# Side-chain replacements in a nanobody against a DUF4168 protein

The target is the DUF4168 domain-containing protein from Croceibacterium mercuriale.

Target sequence: MRRRNYILIGLAMIASASTVSAGQDSSDRLLQAARTIGSMIGLSPEGLDLWAGHSVENSSYDRYTRSTEIDRAIGEQLALENPDRGILVELAAEQVAEAERLERLEQEQLIDIAFRLSEADRRTLGRYMVRSADESRRKAGAVLQALP

Starting nanobody, numbered sequentially along the chain: QVQLQESGGGLVQAGGSLRLSCAASGGTSSIDIMAWFRQAPGKAREFAAGIFTGGGRTDYEDSVKGRFTISRDNAKNTMYLQMNSLKPEDTAVYYCAAFKLGGRFGLVVAPNADYWGKGTQVTVSS

All structures and changes in binding described here are predictions, not measurements.

## CDR2 and CDR3

F52Y+G103R: predicted binding deteriorates relative to the starting design, the first baseline. In the binder, F52 of CDR2 rests against target M40, while G103 of CDR3 only grazes target E106. The variant adds a hydroxyl at one site and a long, charged chain at the other, but it has no reliable pose to show which is responsible. Neither replacement is kept.

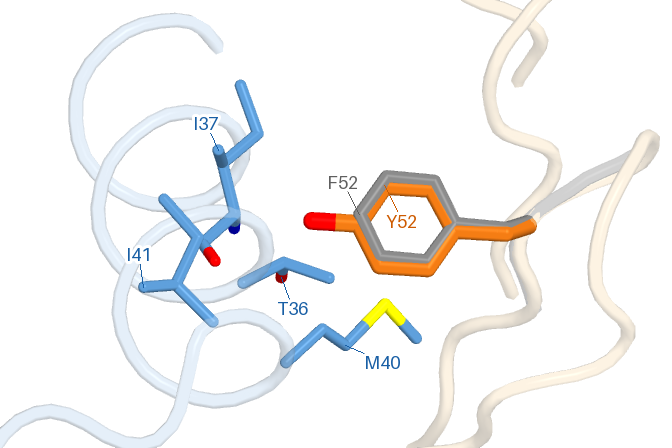
F52Y is laid onto the earlier pose, with the old side chain gray, the new one orange, and target T36, I37, M40 and I41 blue. In every panel, a dashed line is a polar contact in that particular model; only those that persist from model to model count as bonds in the text.

The F52H+G55M mutant should bind the target more avidly than the baseline. H52 preserves the packing against target M40, and its polar ring adds a hydrogen bond to target Y128. G55 has no lasting contact, whereas M55 reaches target Y128, R131 and S132. As the pose shifts, binder R57 gains packing on target M40, and binder L107 on target Y128 and M129. The wider contact plausibly explains the gain, though neither replacement is tested alone. Both enter the baseline.

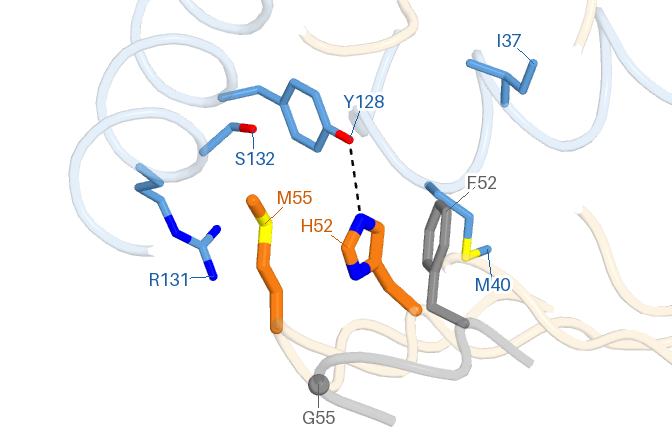
F52H+G55M is shown with target I37, M40, Y128, R131 and S132.

## CDR3 positions 99 to 107 and the adjoining CDR2

Relative to this baseline, F99I+G106L sharply lowers predicted affinity. Binder F99 lies against target A33 and T36, and binder G106 has no steady partner. The variant cannot be placed with confidence, and this pair alone cannot separate the loss of a ring from the addition of bulk. It is discarded.

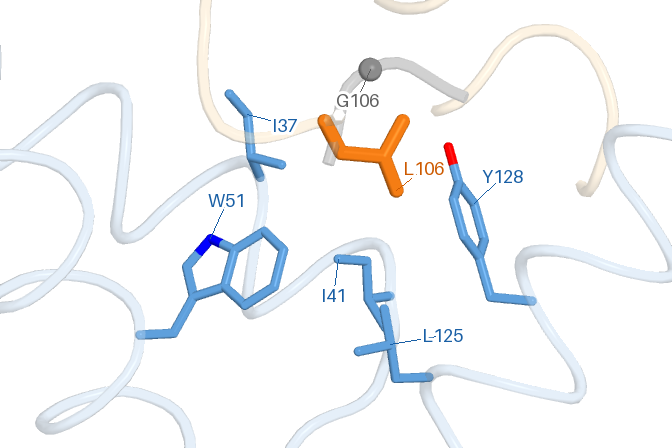
G106L is shown with target I37, I41, W51, L125 and Y128.

Variant F99I is predicted to be a severely compromised binder compared with the baseline. Again no dependable pose emerges, so this replacement suffices for a large loss, leaving the effect of G106L unknown. A flat ring probably covers the small side chains of target A33 and T36 better than the shorter, branched isoleucine can. F99 stays.

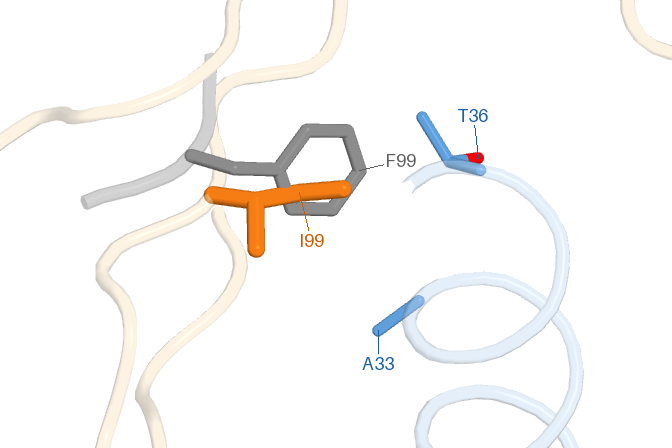
F99I is shown with target A33 and T36.

The R104L+F105L variant should bind less tightly than the baseline. Beforehand, binder R104 brushes target E103 and Q107, and F105 sits against target M129, S132 and A133. In the shifted pose, L104 meets target A133 and L105 moves to target Q107. The leucines seem a poor exchange for a broad ring and a positive charge near a glutamate, and both are dropped.

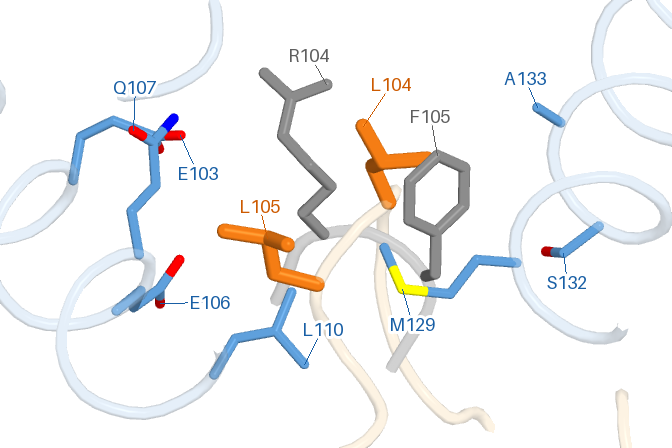
R104L+F105L is shown with target E103, Q107, M129, S132 and A133.

G102N: modelled binding weakens against the baseline. Neither glycine nor asparagine holds a steady contact here, yet the pose moves. Binder L107 leaves target Y128 and M129 and gains a backbone hydrogen bond to target S55, while binder F105 and V109 pick up target Y128 and L30, respectively. The effect appears indirect, perhaps because glycine allows a loop shape that seats L107 better. G102 is retained.

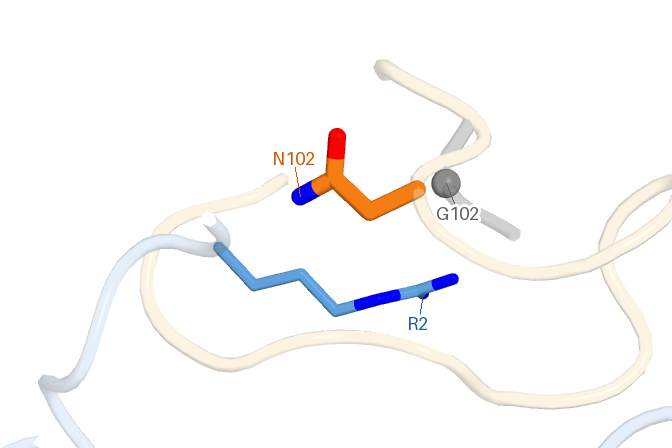
G102N is shown with target R2.

The G103E+R104Y mutant is expected to bind less avidly than the baseline. The pose changes, and the binder's light contacts with target E103, E106 and Q107 give way to a glutamate that skims target R2 and N5 and a tyrosine with no steady partner. A more negative loop may suit this acidic stretch of helix poorly. The pair is set aside.

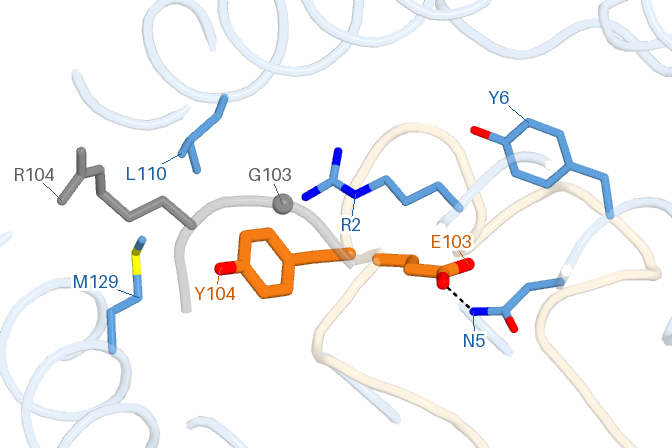
G103E+R104Y is shown with target R2, N5, Y6, L110 and M129, with the old binder laid onto the new pose.

Against the same baseline, F105Y+L107F lowers computed affinity. Binder L107 nestles among target I41, W51, Y128 and M129. In the altered pose, F107 keeps only W51 of these and meets target H54, E106, Q109, L110 and I113. Y105 hydrogen-bonds to target Q107 and packs against target L110 and M129, but neither it nor binder M55 holds target S132. The larger rings may not fit the original site, and their new contacts do not compensate. Neither is adopted.

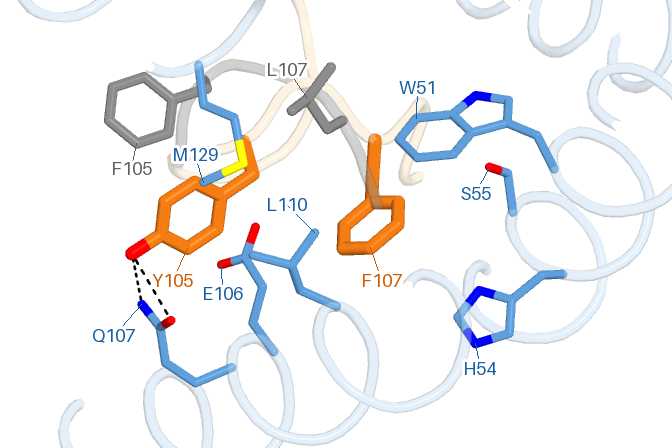
F105Y+L107F is shown with target W51, H54, E106, Q107, L110 and M129.

Variant G103L is modelled as a weaker binder than the baseline. The glycine scarcely reaches target E106, and the leucine variant has no trustworthy pose, so contacts do not explain the loss. The loop may need glycine's small size or flexibility here, and G103 remains.

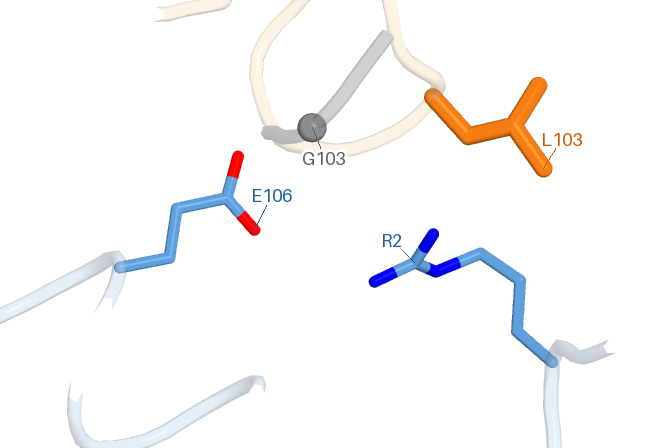
G103L is laid onto the earlier pose, beside target R2 and E106.

The H52L+G103R variant should bind far less tightly than the baseline. No pose can be assigned with confidence. Leucine cannot reproduce the hydrogen bond from binder H52 to target Y128, and arginine again displaces the glycine at binder position 103. Either may contribute, and neither is carried forward.

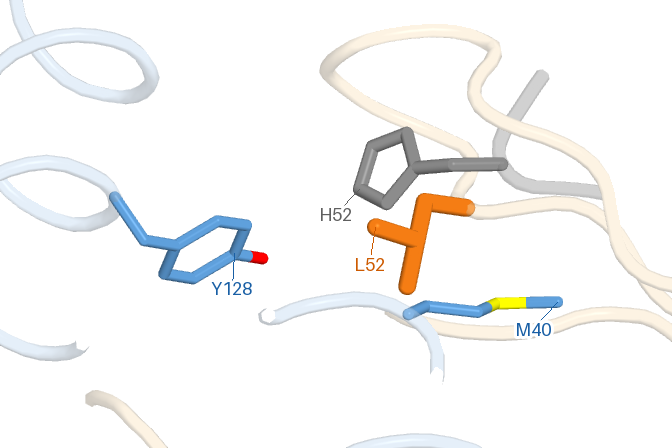
H52L is shown with target M40 and Y128.

## CDR3 positions 105 to 114 and the end of CDR2

A110M: predicted binding improves over the baseline. Binder A110 lightly touches target L30 and S59, and after a shift in pose M110 only grazes target I9. Such faint contacts do not account for the gain. M110 joins the baseline.

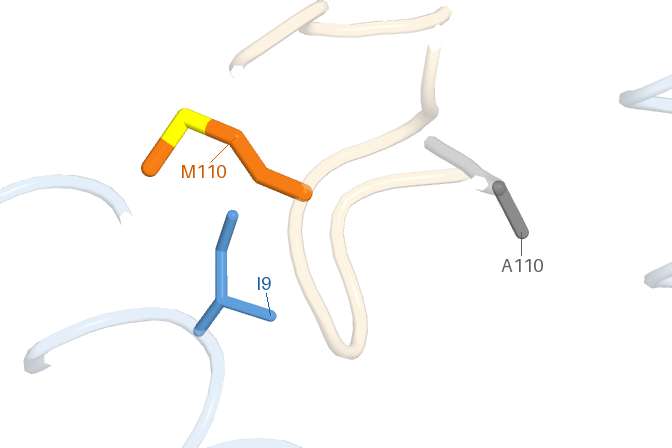
A110M is shown with target I9, with the old binder laid onto the new pose.

The R57S+D114L mutant should bind much less avidly than the new baseline. Binder R57 hydrogen-bonds to the backbone of target S39 and leans on target M40, which the short serine hardly reaches. Binder D114 forms a salt bridge with target R29, whereas L114 settles against target A33. The shifted pose adds contacts at binder V109 and M110 but costs backbone hydrogen bonds to target Q32 and S132. Lost polar anchoring is a likely cause, although the two effects are not separated. R57 and D114 stay.

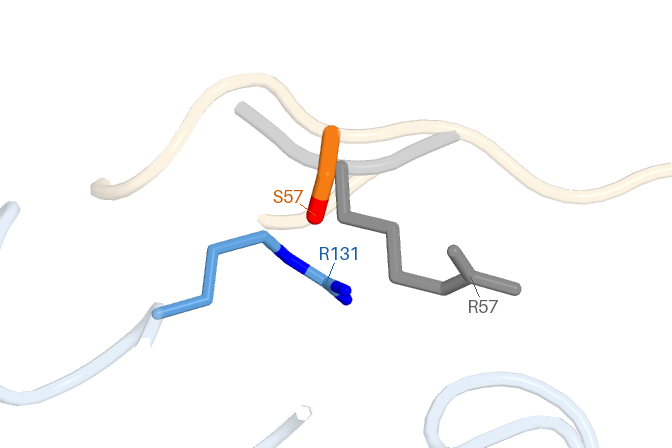
R57S is shown with target R131, with the old binder laid onto the new pose.

Compared with the baseline, D59E+V109P raises predicted affinity. Binder V109 merely brushes target A33 and I37, but P109 fits against target L30, A33, A34, I37 and S55. Its compact ring may both fill this largely nonpolar patch and stiffen the loop. E59 trades the aspartate's hydrogen bond to target S39 for packing against target S39 and M40. As the pose adjusts, binder F47 gains those same partners and M55 reaches target E135, while binder R45 and R57 give up some earlier contacts. Credit belongs to the pair, and both are kept.

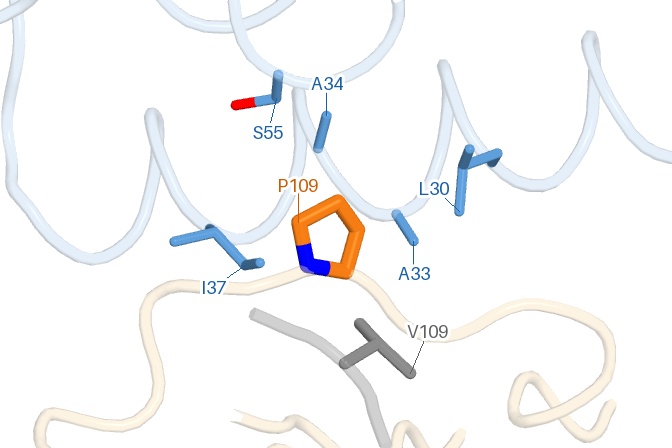
V109P is shown with target L30, A33, A34, I37 and S55.

Variant F105Y+L107K is predicted to be a far poorer binder than this baseline. Y105 loses the phenylalanine's contact with target M129. Where leucine lies among target I41, W51, Y128 and M129, K107 only skims the last. The pose moves, and binder E59 and P109 lose some packing too. The cost of burying a charge in a hydrophobic pocket is a plausible cause, though the tyrosine may add to it. Both are dropped.

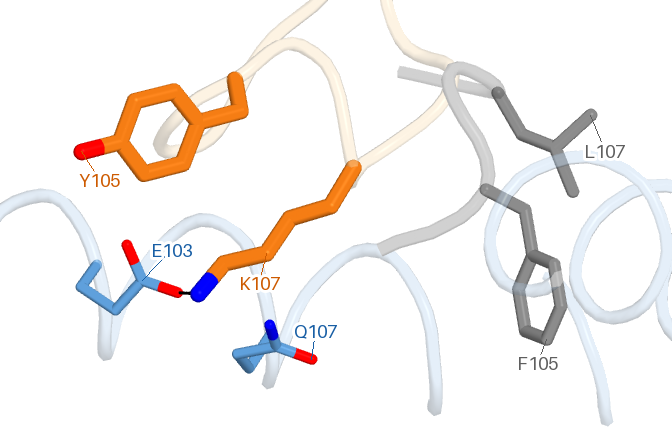
F105Y+L107K is shown with target E103 and Q107, with the old binder laid onto the new pose.

The F105L+G106P variant should bind much less tightly than the baseline. Local contacts look unchanged: binder position 105 still meets target M129, and position 106 still grazes target I37. Elsewhere, however, binder F47, L107 and P109 lose their packing against target M40, I41 and S55, respectively. A rigid proline or the missing ring may reshape the loop and so displace the binder. The baseline stands.

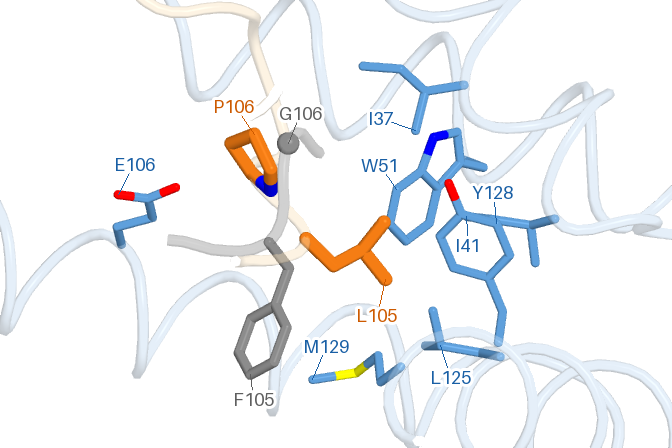
F105L+G106P is shown with target I37, I41, W51, Y128 and M129.

## The whole interface

The best design carries F52H+G55M+D59E+V109P+A110M. It is predicted to bind far better than the starting nanobody, with moderate confidence in the modelled interface.

Final sequence: QVQLQESGGGLVQAGGSLRLSCAASGGTSSIDIMAWFRQAPGKAREFAAGIHTGMGRTEYEDSVKGRFTISRDNAKNTMYLQMNSLKPEDTAVYYCAAFKLGGRFGLVPMPNADYWGKGTQVTVSS

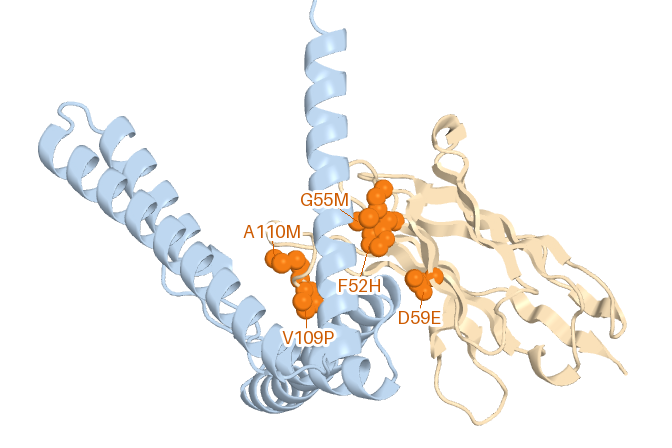
The final complex shows the target in pale blue, the binder in pale orange, and the side chains that differ from the start as orange spheres.

The predictions favor a binder that covers this target's helices with well-fitted nonpolar side chains from CDR3. These include the ring of F99 over target A33 and T36, F105 against target M129, L107 among target I41, W51, Y128 and M129, and P109 on the patch around target A34. Methionine is favored at binder position 110, where it finally rests on target Y64. In CDR2, the favored combination is H52, a long M55 spanning target Y128 to E135, and E59 beside target S39 and M40, although each arrives with a second replacement.

Polar anchors complete the final model: binder R57 bonds to the backbone of target M40 and I41, and binder R104 and D114 form salt bridges with target E103 and R29, respectively. The predictions disfavor isoleucine at binder position 99 and the tested replacements of G102 and G103. On the evidence of paired replacements only, they also argue against removing the polar anchors, exchanging F105, putting proline at 106, or placing a ring or a positive charge at 107.